Researcher: The target is PRTRC system protein C from Chloroflexota, possibly a single domain of it: MTEQNPNTQPRIFKIGTTTIVEDESMSGKSLNEIKLNLQRTYPEVTHANIRETTLEDGSICYHFISRPGRKG

The starting binder is a nanobody: QVQLVESGGGLVQAGGSLRLSCAASGRTDSIYDMGWFRQAPGKERDIVAAIYWINDSTYYADSVKGRFTISRDNAKNTVYLQMNSLKPEDTAVYYCNAKTVDSRGILTDTSWGQGTQVTVSS

Where does it sit?

Modeller: All structures and binding changes here are computed predictions, not measurements. Numbering runs sequentially along each chain, not by an antibody scheme. The binder's CDR3 loop forms backbone hydrogen bonds with a target strand at Thr19 and Val21. CDR1 touches target Pro10 and Val21, while CDR2 meets the target loops around Thr8 and Asp57.

Researcher: What does Ser57Lys in CDR2 do?

Modeller: Predicted affinity falls. Binder Ser57 rests against target Thr8 and hydrogen-bonds to its backbone. A long, charged lysine may not fit there, but this variant cannot be placed reliably on the target, so the cause is uncertain. Serine stays.

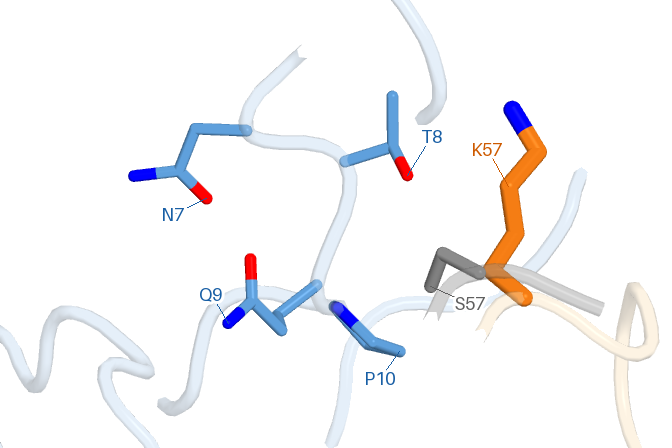
Ser57Lys near target Asn7 to Pro10, with the old side chain gray, the new one orange and target residues blue. Only one of the repeated predictions is pictured each time, with dashes for its possible hydrogen bonds; the discussion ignores those that don't recur across predictions.

Researcher: And Asp33Asn in CDR1 with Thr58Tyr in CDR2?

Modeller: The predicted effect is positive, making this the best design so far. Binder Asp33 lies near target Asp57, and neutral asparagine removes that likely repulsion without forming a lasting contact. Tyr58 grazes target Gln9, where threonine has no stable partner. Either swap could be responsible, and the gain comes despite binder Tyr32 losing a hydrogen bond to the backbone of target Glu22.

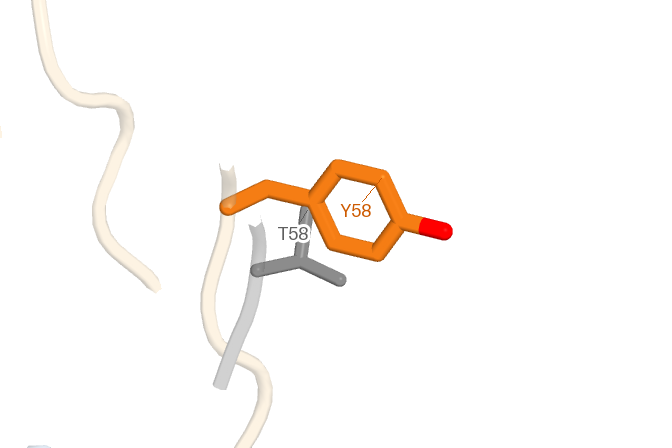
Thr58Tyr, with no target residue near enough to draw.

Researcher: What about Tyr32Asn with Ser57Glu?

Modeller: Predicted affinity drops, so neither is kept. Binder Tyr32 lies against target Pro10 and Val21, whereas Asn32 hydrogen-bonds to target Thr17 and Thr18. Position 57 leaves target Thr8 for Pro68. The binder docks differently, so these contacts say little about either swap alone.

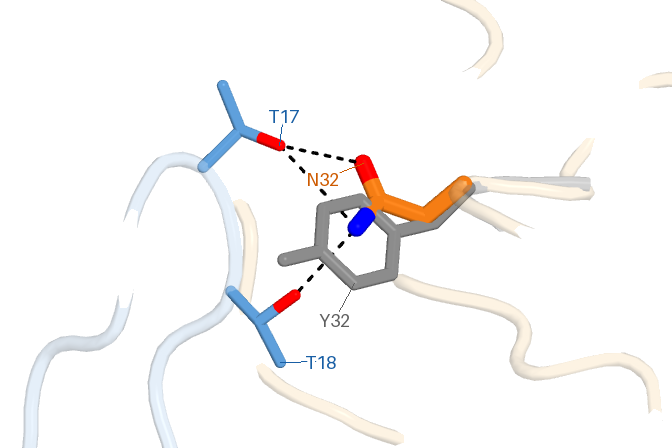
Tyr32Asn near target Thr17 and Thr18, with the old binder overlaid on the new pose.

Researcher: How does Tyr59Phe in CDR2 fare with Gly105Asn in CDR3?

Modeller: Predicted affinity rises, and both carry forward. Lacking the hydroxyl, Phe59 gives up a hydrogen bond to the backbone of target Glu56, but its ring still covers target Asp57 and Gly58. Asn105 retains glycine's backbone bond to target Val21 and adds a hydrogen bond to target Asp23, a natural partner for an amide. This variant cannot separate their contributions.

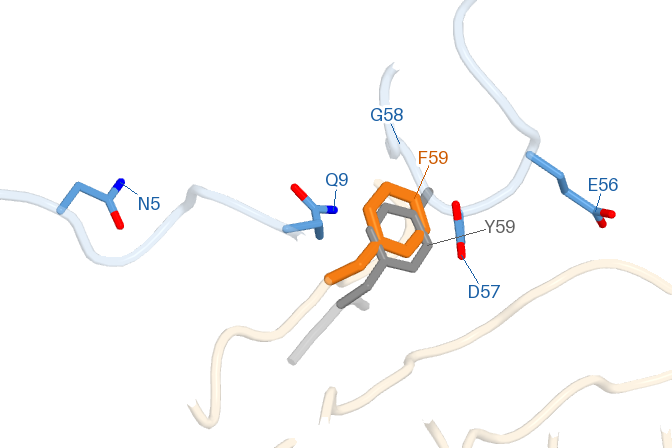
Tyr59Phe with target Gln9, Glu56, Asp57 and Gly58.

Researcher: What happens with Tyr52Pro in CDR2?

Modeller: The predicted effect is strongly negative, and the swap is dropped. Tyr52 leans on target Gln9 and Pro10 and hydrogen-bonds to target Asp57, while proline keeps only the Pro10 contact. Binder Ile54 also loses target Asp23 and Glu24, suggesting that proline distorts the loop besides removing a broad ring.

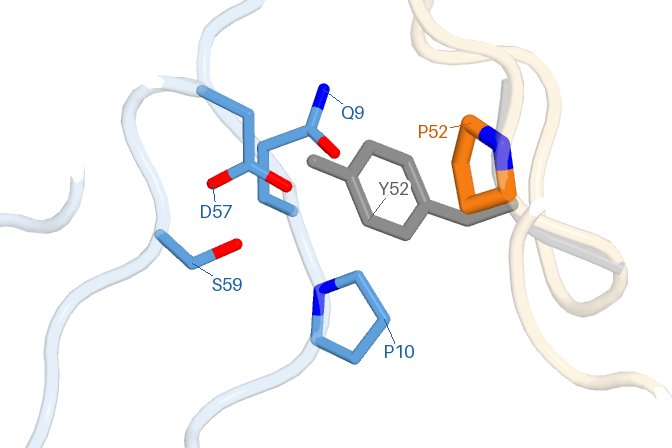
Tyr52Pro with target Gln9, Pro10, Asp57 and Ser59.

Researcher: And Asn105Gly with Ile106Val in CDR3?

Modeller: Predicted affinity is essentially unchanged, so the best design so far stands. Glycine loses target Asp23 but keeps the backbone bond to Val21, and valine touches target Thr18 as isoleucine does. This hints that the Asp23 contact is dispensable, though the second swap could mask a loss.

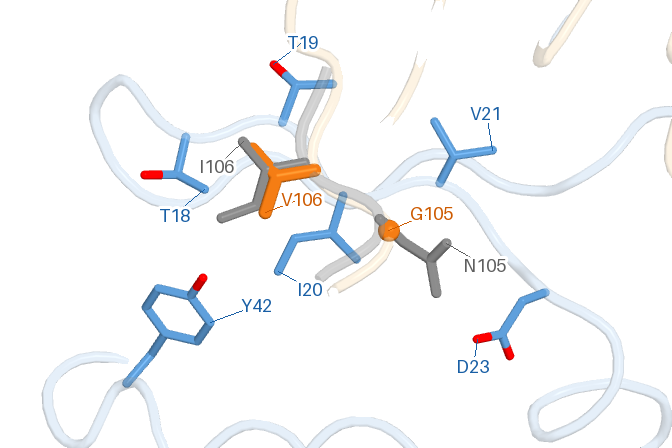
Asn105Gly and Ile106Val with target Thr18 to Val21, Asp23 and Tyr42.

Researcher: What does Tyr52Trp do?

Modeller: It raises predicted affinity and is kept. Tryptophan preserves the contacts with target Gln9 and Pro10 and lies against target Asp57 in place of tyrosine's hydrogen bond. Binder Leu107 also gains contact with target Val21. This lone swap earns the credit, probably because a wider aromatic surface is worth more here than that bond.

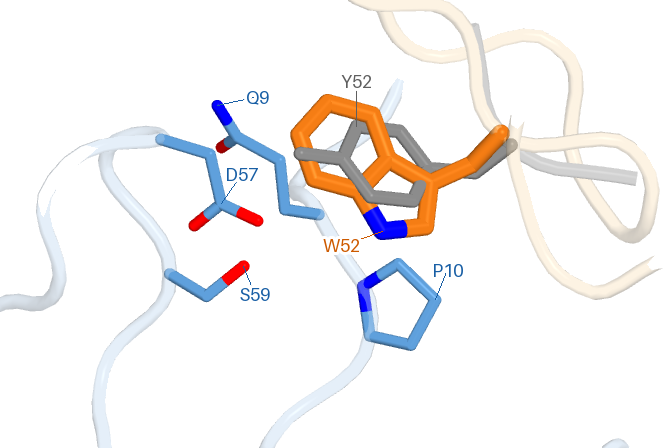
Tyr52Trp with target Gln9, Pro10, Asp57 and Ser59.

Researcher: How about Ser57Ala with Phe59Leu?

Modeller: Predicted affinity falls sharply, and both are discarded. Binder Ser57 now touches target Asn7 and Thr8, but alanine reaches only Asn7. Leu59 merely brushes target Asp57 and Gly58, where phenylalanine sits snugly. Both smaller side chains seem to leave the surface less well covered, despite new contacts elsewhere.

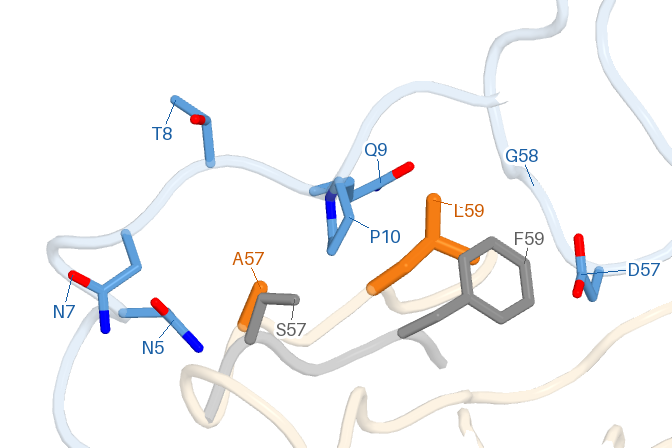
Ser57Ala and Phe59Leu with target Asn7 to Pro10, Asp57 and Gly58.

Researcher: And Ser57Leu with Asn105Met?

Modeller: The pair has a negative predicted effect and is not kept. Leu57 contacts target Thr8 and Gln9 instead of Asn7 and Thr8. Met105 holds the backbone bond to target Val21 but loses the hydrogen bond to Asp23. Greasy side chains may suit these polar neighbours poorly.

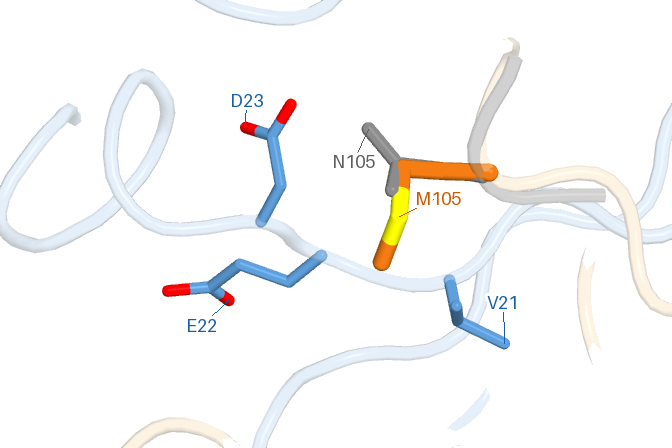
Asn105Met with target Val21, Glu22 and Asp23.

Researcher: What comes of Tyr32Phe with Tyr58Met?

Modeller: Predicted affinity holds about level, and neither is adopted. Phe32 keeps target Pro10 and Val21 and adds Ile12, so the ring appears sufficient for those contacts. Met58 only skims target Asn5 and Gln9, whereas Tyr58 by now rests on Asn5. Small effects could be cancelling.

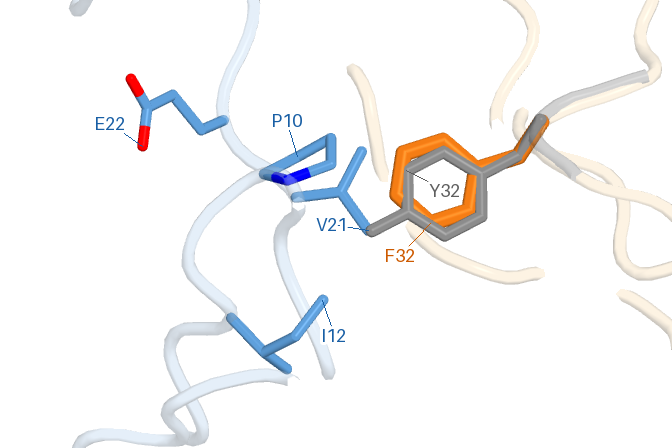
Tyr32Phe with target Pro10, Ile12, Val21 and Glu22.

Researcher: And Thr110Asp in CDR3?

Modeller: The predicted effect is neutral, so threonine stays. Neither residue makes a lasting contact with the target, which probably explains why the added charge matters little.

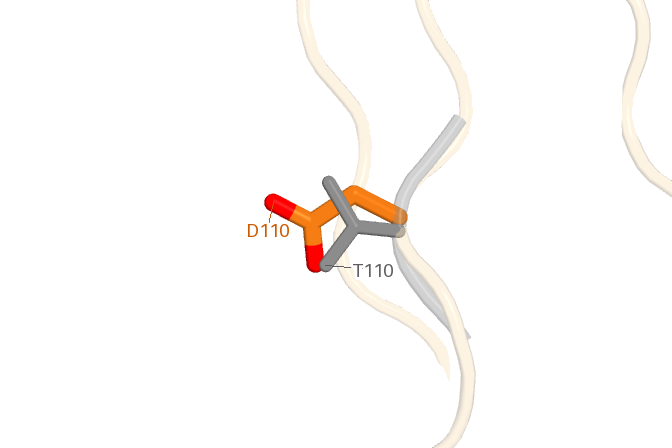
Thr110Asp, with no target residue near enough to draw.

Researcher: What about Trp52Phe with Ile106Met?

Modeller: Predicted affinity declines, leaving the best design so far in place. Phe52 touches the same target residues as tryptophan, Gln9, Pro10 and Asp57, and Met106 adds target Ile20 to the existing Thr18 contact. Those contacts do not explain the decline, though a smaller ring at 52 is a plausible cause.

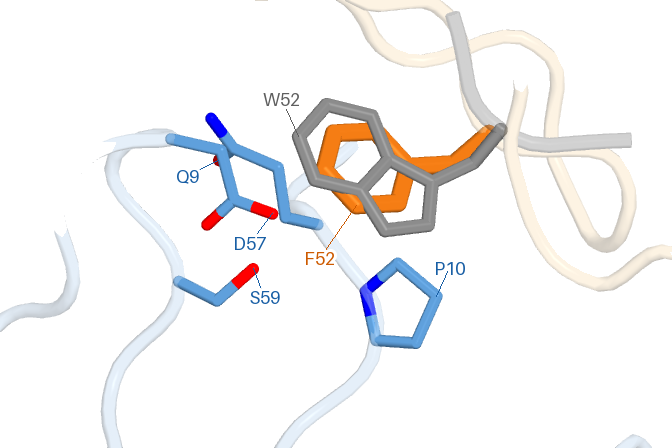
Trp52Phe with target Gln9, Pro10, Asp57 and Ser59.

Researcher: How does Ser57Leu do alongside Leu107Pro in CDR3?

Modeller: There is a large fall in predicted affinity, and neither survives. Leu107 makes a backbone hydrogen bond with target Thr19. Proline, which has no backbone NH, loses that bond while still touching target Thr19 and Val21. Leu57 trades target Asn7 for Gln9 and Pro10, and binder Trp52 loses Gln9. Broken strand pairing is a likely contributor, but Leu57 may share the blame.

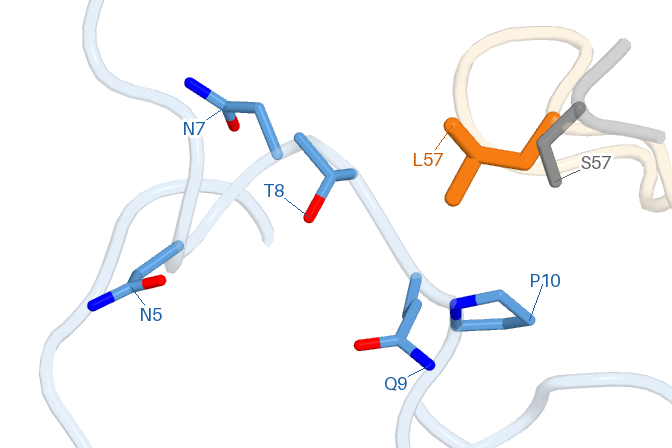
Ser57Leu with target Asn5 and Asn7 to Pro10.

Researcher: And Asn55Asp in CDR2 with Leu107Ile?

Modeller: Predicted affinity drops steeply, so both are set aside. Asn55 hydrogen-bonds to target Asn7 and the Thr8 backbone, and Leu107 pairs with target Thr19. The variant has no trustworthy docked position, so its contacts are unknown. Aspartate lacks asparagine's side-chain donor and isoleucine branches nearer the backbone, and either might matter.

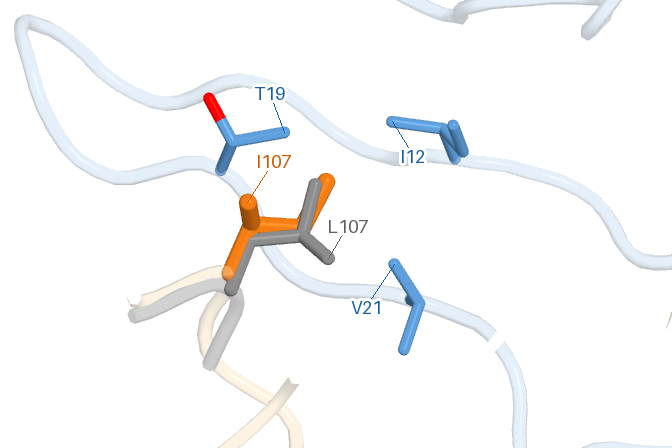
Leu107Ile with target Ile12, Thr19 and Val21.

Researcher: What of Asp56Asn in CDR2 with Leu107Tyr?

Modeller: Predicted affinity goes up, and both are kept. Tyr107 retains the backbone bond and packing with target Thr19 but lacks leucine's Val21 contact. Binder position 56 goes from grazing target Pro6 to grazing Asn7, and binder Tyr32 loses target Pro10. The contacts leave the gain unexplained, although shedding a negative charge may help at an acidic site.

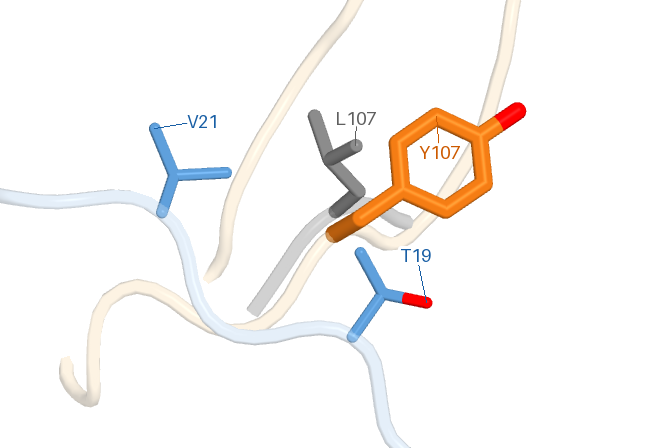
Leu107Tyr with target Thr19 and Val21.

Researcher: And Ser57Asn with Ile106Asn?

Modeller: The predicted effect is negative, so the pair is dropped. Asn57 keeps serine's contacts and adds a hydrogen bond to the backbone of target Thr8. Asn106, however, exchanges isoleucine's packing on target Thr18 for glancing contacts, and binder Asn105 loses its bond to target Asp23. The lost hydrophobic packing may be the cost, but neither swap is isolated.

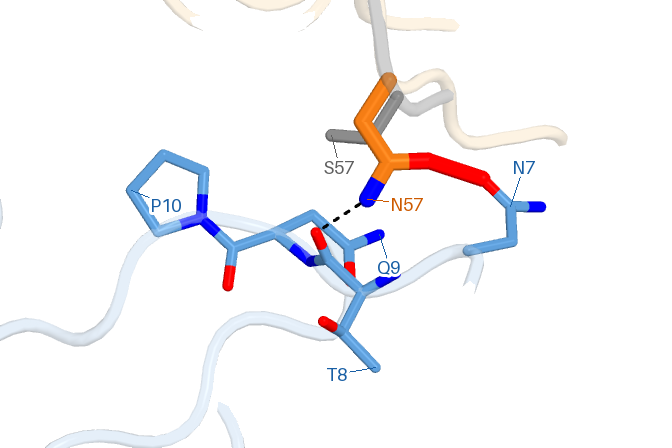
Ser57Asn with target Asn7 to Pro10.

Researcher: Which design is best overall?

Modeller: The one carrying Asp33Asn, Tyr52Trp, Asp56Asn, Thr58Tyr, Tyr59Phe, Gly105Asn and Leu107Tyr. Its predicted affinity is far above the starting design's, and its interface is modelled with confidence. Its sequence is: QVQLVESGGGLVQAGGSLRLSCAASGRTDSIYNMGWFRQAPGKERDIVAAIWWINNSYFYADSVKGRFTISRDNAKNTVYLQMNSLKPEDTAVYYCNAKTVDSRNIYTDTSWGQGTQVTVSS

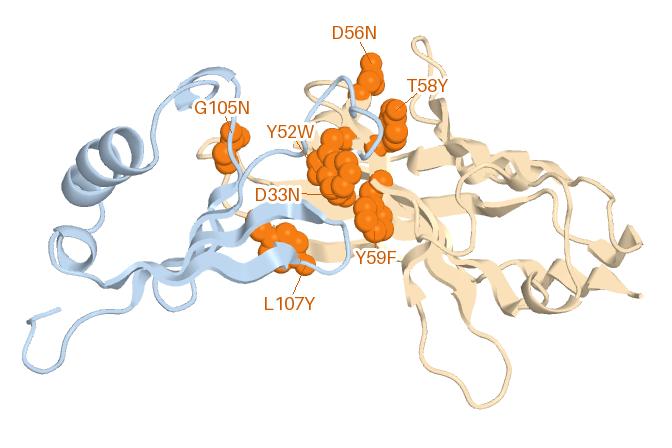
The final complex, with the target pale blue, the binder pale orange and side chains that differ from the start as orange spheres.

Researcher: What does this target want from a binder?

Modeller: The predictions favor a CDR3 whose backbone pairs with target Val21 and Thr19 through positions 105 and 107, with a branched hydrophobic residue at 106 against target Thr18. In CDR2 they favor tryptophan at 52 over target Gln9, Pro10 and Asp57, the only gain traced to a single swap. On the weaker evidence of paired swaps, they favor phenylalanine at 59, asparagine at 55, tyrosine at 107, and neutral residues at 33 and 56 over acidic ones.

They also favor keeping the small, polar Ser57 beside target Thr8, since every variant replacing it loses predicted affinity, although only lysine appears alone. They argue against proline at 52 or 107, against giving up the rings at 32 or 59, and against disturbing the backbone bonds to the target strand.